# Nanobody design against an HNH nuclease domain-containing protein

The target is an HNH nuclease domain-containing protein from a Gammaproteobacteria bacterium.

Target sequence: MMTPRQQRLHAMTQQTHDSNCWIWQGQVSNSGYGRVMETQPDRSTKMVSAQTASYHAFVGAVPDGHLVRQRCGQRLCINPDHLELLAV

Starting nanobody, numbered sequentially along the chain: QVQLVESGGGVVQAGGSLRLSCAASGSYSRILSMAWYRQAPGNVRRLVAAIFEGEPEPNYEDSVRGRFTISRDNAENTVSLQMNSLKPEDTAIYYCNVYYYPTPNSPPEKSWGQGTQVTVSS

This is the structural model for those sequences.
């Protein structure tokens, strides 16, 4: 059903009842956003934002010139239904 | 359903060591991850370390990397956390967690232990 990457990200959240946010429970950056270590195709590891990892895992690729942000206003939310692309 | 029993908490001086253990029992189709979280007073529960099925390396919170080691015994369905070089900021209730399929056709669920207190004095 879910891919291993989707499972990992979902496992590291606490879902809120009132807003249906998936509140990230892993590492948090100095600016208050989630961070997650990902293994790259070359087996190196890279720290990426948790919301970007979630968008990529559940929705699709992030096009060049775009960032992922929460439309719900919760910096730690990674629910793919609460994520949007922002052109930069 | 999976039940979790933690052990190994206590009071220790800064620089000391503790080993937490957690045994999983009950019925399940497939365990996807086993993990330790912690919660200090006035704070939310945060991941400390996790072992995910199929991933070669455990995941660690930055502040514990190199000091804590998570390990899993699949034959006993036990997860352990070796905590070395303990600091006062490691003081928290530590919770064992499992993320698992209860049956092949169900969504994955989480189970939590009751928690074990770790207190690091200076």
């Amino acid at each position: 059903m879910m891919t291993p990457r989707q499972q990992r990200l979902h496992a590291m959240t606490q879902q809120t009842h009132d807003s249906n946010c998936w509140i990230w429970q892993g590492q948090v950056s100095n600016s208050g956003y989630g961070r997650v270590m990902e293994t790259q195709p070359d087996r190196s590891t890279k720290m990426v934002s948790a919301q970007t990892a979630s968008y990529h895992a559940f929705v699709g690729a992030v096009p060049d010139g775009h960032l992922v942000r929460q439309r719900c206003g919760q910096r730690l939310c990674i629910n793919p239904d609460h994520l949007e692309l922002l052109a930069v | 359903q999976v039940q979790l029993v933690e052990s190994g908490g206590g009071v220790v001086q800064a620089g000391g060591s503790l080993r937490l253990s957690c045994a999983a029992s009950g019925s399940y189709s497939r365990i996807l991850s086993m993990a330790w979280y912690r919660q200090a007073p006035g704070n939310v529960r945060r991941l400390v370390a996790a072992i995910f099925e199929g991933e070669p390396e455990p995941n660690y919170e930055d502040s514990v990397r190199g000091r804590f080691t998570i390990s899993r015994d699949n034959a006993e369905n036990t997860v352990s956390l070796q905590m070395n070089s303990l600091k006062p900021e490691d003081t928290a209730i530590y919770y064992c967690n499992v993320y698992y399929y209860p049956t092949p056709n169900s969504p994955p669920e989480k189970s939590w232990g009751q928690g074990t207190q770790v207190t690091v004095s200076s």

All structures and changes in binding described here are computed predictions, and none has been confirmed by measurement.

Trial 1. The replacements E55->L in CDR2 and Y101->D in CDR3 bring a large predicted loss against the starting design, our initial baseline. There, E55 forms a salt bridge with target R8, and Y101 hydrogen-bonds to target Q7. Leucine has no charge to pair with arginine, and aspartate lacks tyrosine's reach. Either could matter, but the variant cannot be placed reliably on the target.

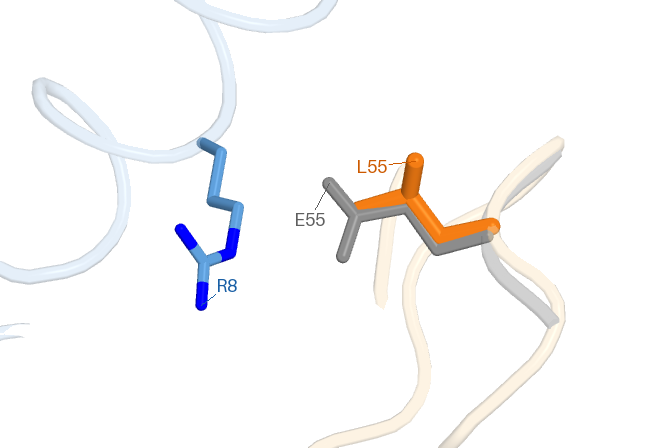
E55->L overlaid on the baseline pose near target R8, with the old side chain gray, the new one orange and target residues blue. Only one of the repeated predictions is pictured each time, with dashes for its possible hydrogen bonds; the text follows the consensus of the predictions, so the two can differ.

Trial 2. Combining F52->I in CDR2 with Y99->N in CDR3 gives a large predicted loss. Both original rings lie against a target helix: F52 on R8 and M12, and Y99 on Q7, H10 and A11, with a hydrogen bond to H10. The variant's position is uncertain, though smaller side chains would plausibly cover less of this helix.

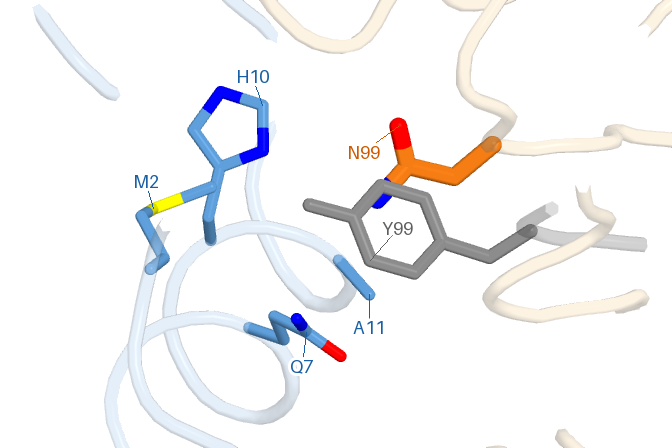
Y99->N beside target M2, Q7, H10 and A11.

Trial 3. With N59->D in CDR2 and Y99->F, the result is a predicted loss. N59 only grazes target R8 in the baseline. Phenylalanine keeps the ring at 99 but lacks the hydroxyl, the likely partner for target H10. That may be the cost, although the pose is unreliable and the new charge at 59 could also contribute.

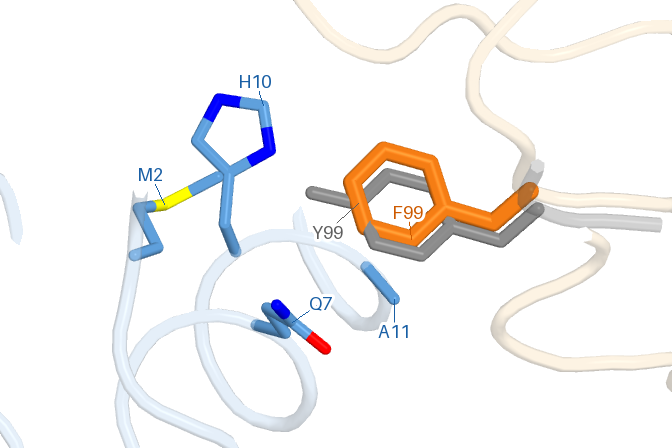
Y99->F with target M2, Q7, H10 and A11.

Trial 4. F52->V, E55->R and Y101->H together produce a large predicted loss. Valine offers less surface to target R8 and M12, arginine puts a positive charge where glutamate paired with R8, and histidine may fall short of target Q7. No dependable complex emerges to distinguish these possibilities.

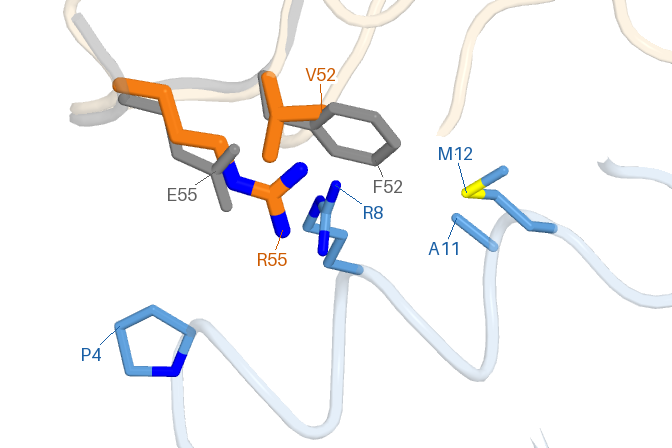
E55->R and F52->V laid onto the baseline pose near target P4, R8, A11 and M12.

Trial 5. Two CDR3 replacements, Y99->R and P108->G, lead to a large predicted loss. In the baseline, P108 rests against target M2 while Y99 covers the helix. Glycine removes proline's nonpolar ring and may loosen the loop, and flexible arginine may fit poorly in place of tyrosine. The new contacts cannot be read with confidence.

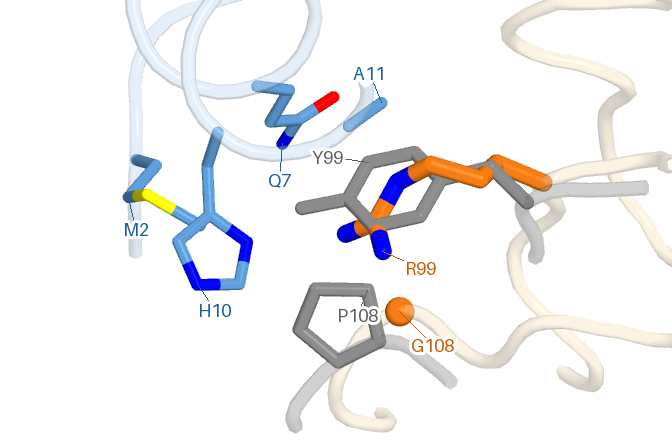
Y99->R and P108->G near target M2, Q7, H10 and A11.

Trial 6. For Y99->L with Y101->P, the prediction is a large loss. Neither new side chain can hydrogen-bond as the tyrosines do to target H10 and Q7, and proline may also reshape CDR3. This is an inference from chemistry, since the variant finds no well-defined orientation.

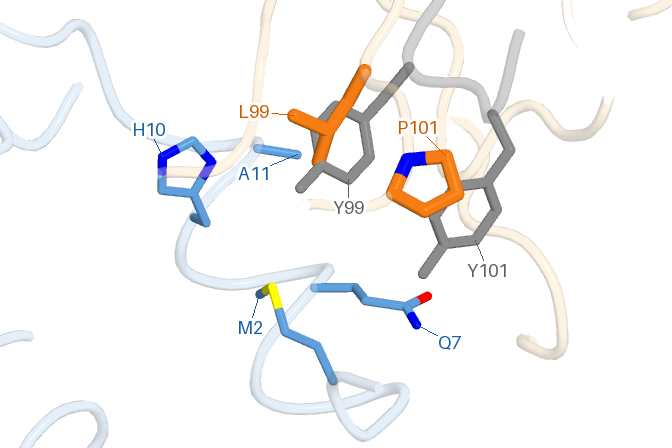
Y99->L and Y101->P beside target M2, Q7, H10 and A11.

Trial 7. Three CDR2 replacements, F52->Y, E55->Y and N59->H, leave predicted binding about the same. Y52 preserves the packing on target R8 and M12. Y55 exchanges the salt bridge for packing on target P4 and R8, while H59 hydrogen-bonds to R8 and lies against M12. Elsewhere, Y101 loses its bond to target Q7. These changes may offset one another, so the salt bridge appears replaceable. The starting design remains the baseline.

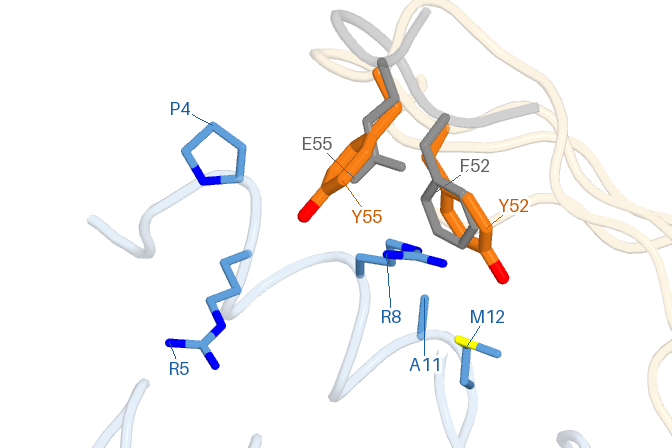
F52->Y and E55->Y with target P4, R5, R8, A11 and M12.

Trial 8. In CDR1, Y28->F and L32->V yield a predicted gain. Position 28 has no lasting target contact with either ring, and V32 lies against target Q7 just as L32 does. The added contact is elsewhere, between F52 and target A11. A small shift in how the binder sits is possible, but the contacts do not clearly explain the gain. Both replacements enter the baseline.

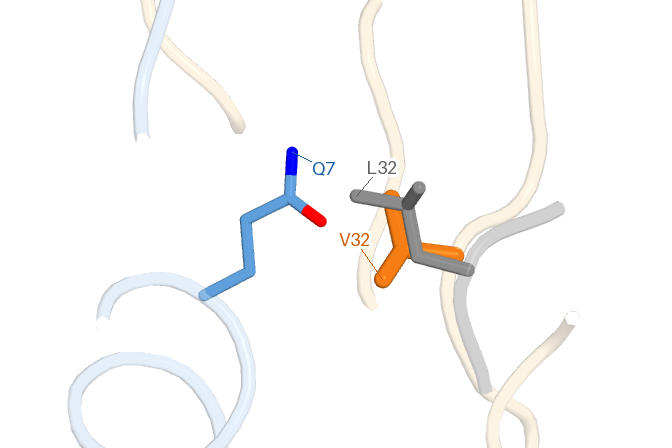
L32->V next to target Q7.

Trial 9. R30->F in CDR1 and E53->D in CDR2 make no appreciable predicted difference. R30 only brushes target M1 and Q7, and F30 makes no steady contact. Neither acid at 53 engages the target. Both positions seem peripheral in this pose, and the baseline is kept.

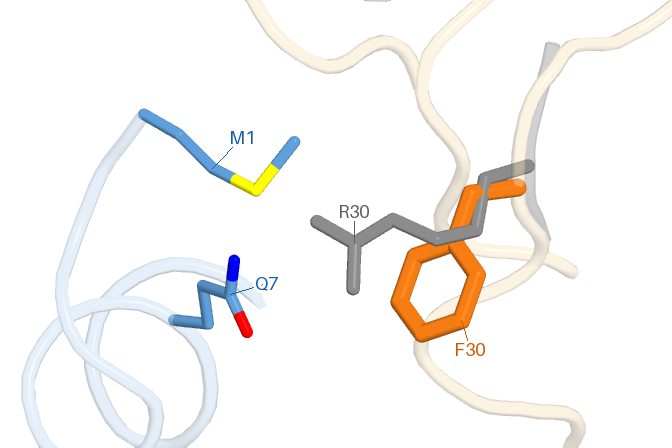
R30->F near target M1 and Q7.

Trial 10. S33->M in CDR1, with F52->W and N59->W in CDR2, gives a predicted gain. M33 packs against target A11, which serine scarcely reaches. W52 retains the contacts with target R8, A11 and M12, and W59 covers M12 and the loop residue G26, where asparagine offers only glancing contact with R8 and M12. Alanine and glycine leave room for bulky neighbors, and methionine suits an aromatic face, so fuller nonpolar packing is a plausible cause.

The surroundings also adjust. Framework Y37 gains a hydrogen bond to target Q14, and framework L47 trades its backbone bond to target Q25 for packing. V32 leaves target Q7, and D62 loses its bond to target Q27. All three replacements join the baseline, with their individual shares unknown.

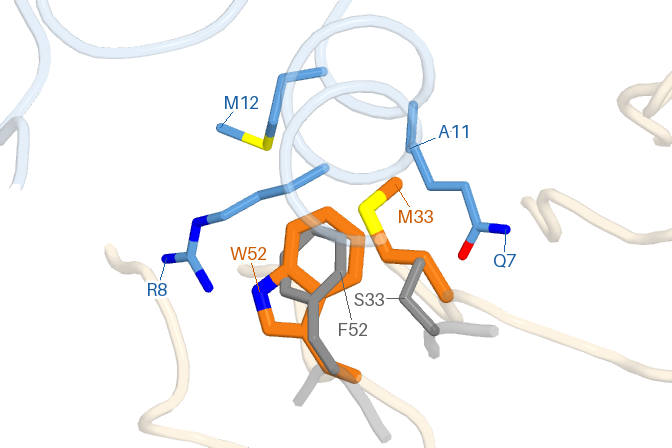
F52->W and S33->M with target Q7, R8, A11 and M12.

Trial 11. With E57->N in CDR2 and K110->Y in CDR3, predicted binding is essentially unchanged. Position 57 stays clear of the target. K110 packs on target A11 and hydrogen-bonds to the backbone of A11 and T13. Y110 instead bonds to the backbone of H10 and T13, makes a further bond to T13, and packs on T13 and Q14. E55 also regains its salt bridge to target R8. Added contacts evidently need not improve the prediction, and neither replacement is kept.

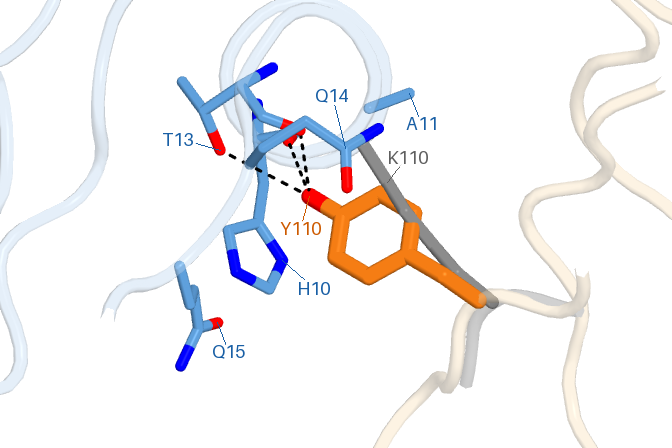
K110->Y beside target H10, A11, T13, Q14 and Q15.

Trial 12. F28->Y, M33->A and W52->F result in a predicted loss. Position 28 still makes no steady contact. Both A33 and F52 lose touch with target A11, although F52 stays on R8 and M12, and Y37 loses its bond to target Q14. V32 returns to target Q7, and E55 packs and pairs with R8, apparently without compensating. The pattern suggests that covering A11 is useful, though undoing part of trial 8 may also count.

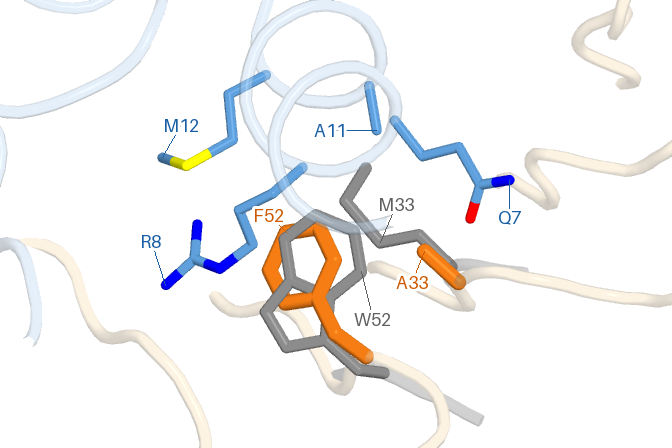
W52->F and M33->A with target Q7, R8, A11 and M12.

Trial 13. The CDR3 pair N97->I and Y99->Q brings a large predicted loss. Baseline N97 lies just within reach of target Q14, and isoleucine cannot hydrogen-bond to that amide. Glutamine can form hydrogen bonds but lacks the ring that Y99 lays on target H10 and A11. With the pose unresolved, either explanation is tentative.

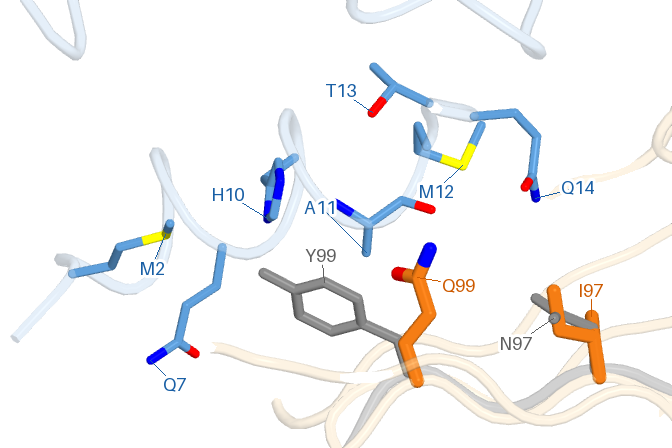
Y99->Q and N97->I overlaid on the baseline pose near target M2, Q7 and H10 through Q14.

Trial 14. W52->F, Y99->F and K110->R combine for a large predicted loss. The ring on target R8, A11 and M12 shrinks, and the hydroxyl near target H10 disappears. Arginine keeps lysine's charge and ability to donate hydrogen bonds to the target backbone. No trustworthy pose is obtained, but the recurrence of Y99->F from trial 3 makes it a suspect.

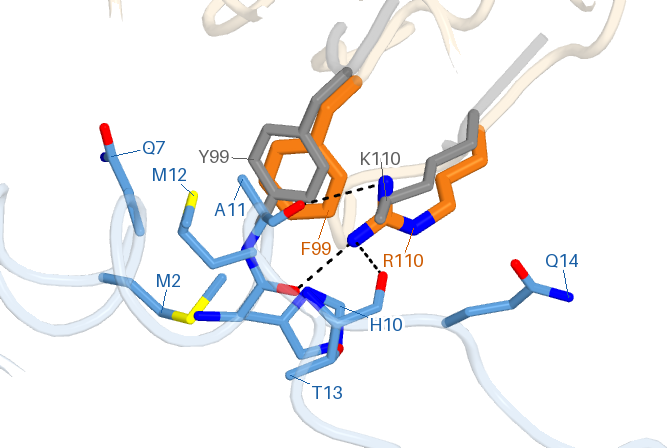
K110->R and Y99->F near target M2, Q7 and H10 through Q14.

Trial 15. Replacing three CDR3 residues, Y99->F, Y101->H and K110->G, causes a large predicted loss. Together they put at risk the hydrogen bonds to target H10, Q7 and the backbone of A11 and T13. Glycine leaves no side chain to reach that backbone. The binder's placement is too uncertain to show which matters most.

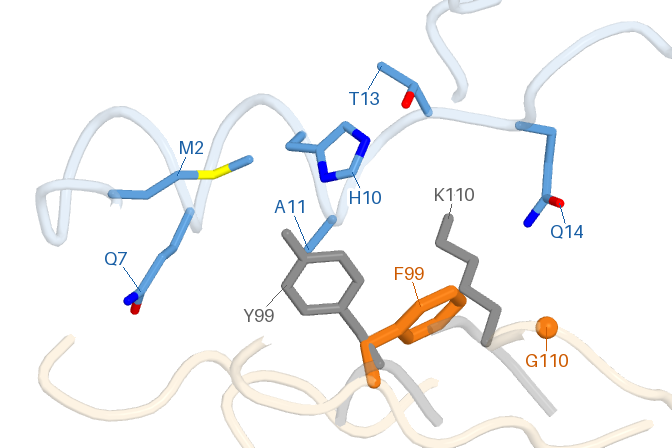
Y99->F and K110->G laid onto the baseline pose near target M2, Q7, H10, A11, T13 and Q14.

Trial 16. For W59->I with K110->N, a large loss is predicted. Isoleucine is nonpolar but lacks the broad face that W59 presents to target M12 and G26. Asparagine donates hydrogen bonds but is shorter than the lysine that reaches target A11 and T13. Size may matter at either site, though no reliable model confirms it.

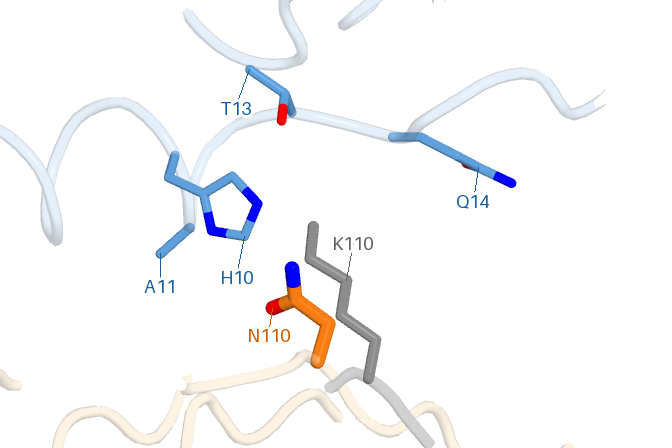
K110->N beside target H10, A11, T13 and Q14.

Trial 17. E53->D and W59->N give a large predicted loss and an uncertain pose. E53 has no steady target contact, and aspartate is tolerated there in trial 9. The likelier cause is therefore the removal of W59 from target M12 and G26. Earlier baselines do accommodate N59, so the design may have come to depend on tryptophan after the other changes in trial 10.

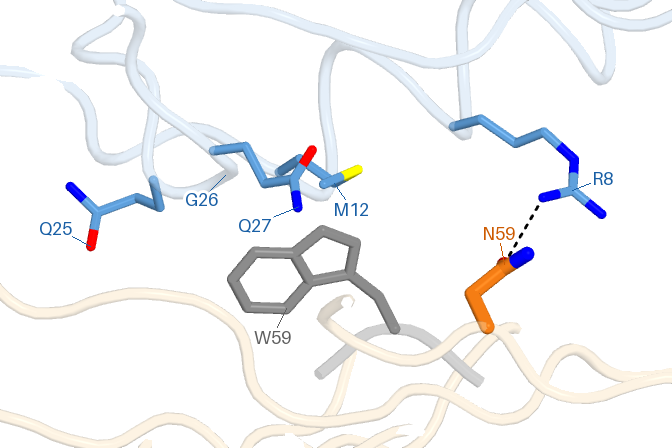
W59->N with target R8, M12, Q25, G26 and Q27.

Trial 18. E57->S and K110->R produce a predicted gain. Neither residue at 57 holds a target contact. R110 gives up lysine's contacts with target A11, bonds to the backbone of H10 and T13, makes a further bond to T13 and packs on Q14. N97 also gains a hydrogen bond to target Q14. Arginine's branched, positively charged tip plausibly suits the backbone carbonyls where the helix meets a strand. However, Y110 makes similar contacts without a gain, and S57 may contribute indirectly. The loss in trial 14 now seems more likely to come from positions 52 or 99. Both replacements enter the baseline.

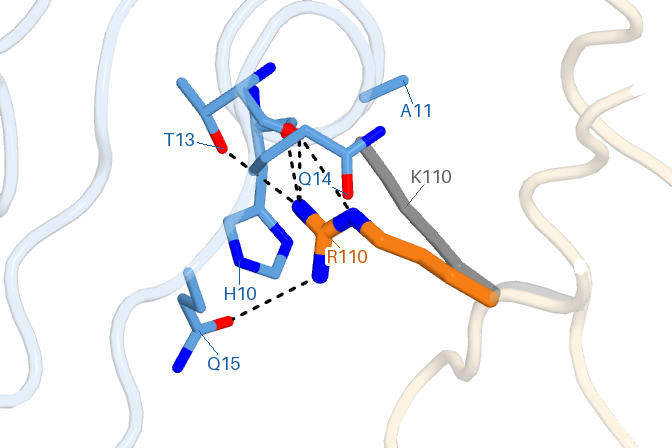
K110->R beside target H10, A11, T13, Q14 and Q15.

The design from trial 18 is the best overall, with a confidently modelled interface and a large predicted gain over the start. It carries Y28->F, L32->V, S33->M, F52->W, E57->S, N59->W and K110->R.

Final sequence: QVQLVESGGGVVQAGGSLRLSCAASGSFSRIVMMAWYRQAPGNVRRLVAAIWEGEPSPWYEDSVRGRFTISRDNAENTVSLQMNSLKPEDTAIYYCNVYYYPTPNSPPERSWGQGTQVTVSS

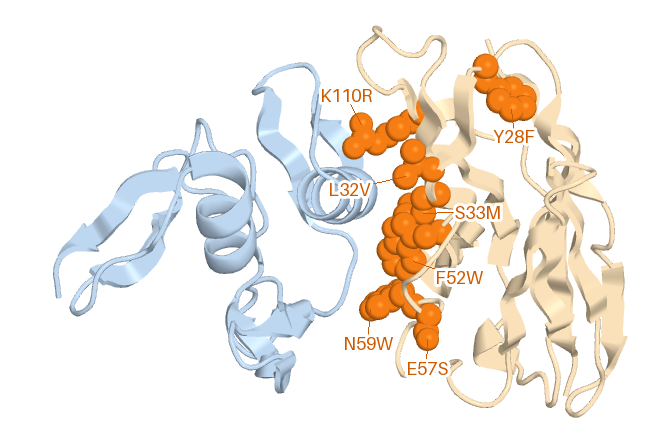
The whole final complex, with the target pale blue, the binder pale orange and side chains that differ from the start as orange spheres.

For this target, the predictions favor broad packing over the helix and its neighboring loop. On the binder, that means methionine at 33 against target A11, tryptophan at 52 against R8 and M12, and tryptophan at 59 against M12 and G26. Framework Y37 and L47 extend the surface to target Q25, and P108 covers target M2.

Beside this packing, the predictions favor well-placed hydrogen bonds. Binder Y99 supplies both a ring and a bond at target H10, while Y101 and R30 bond to target Q7. Y37 and N97 engage target Q14. Position 110 appears to need a long hydrogen-bond donor to reach the backbone around target T13, with arginine present in the best design. Positions 53 and 57 seem more permissive, and the salt bridge from E55 is not a steady feature of the final interface.

The predictions argue against shrinking the side chains at 33, 52, 59 and 110, and against replacing Y99 or Y101. Every variant that replaces either tyrosine shows a predicted loss, even with phenylalanine at 99. Since each trial changes several residues, these preferences are inferred from combinations, and none is established for a single position alone.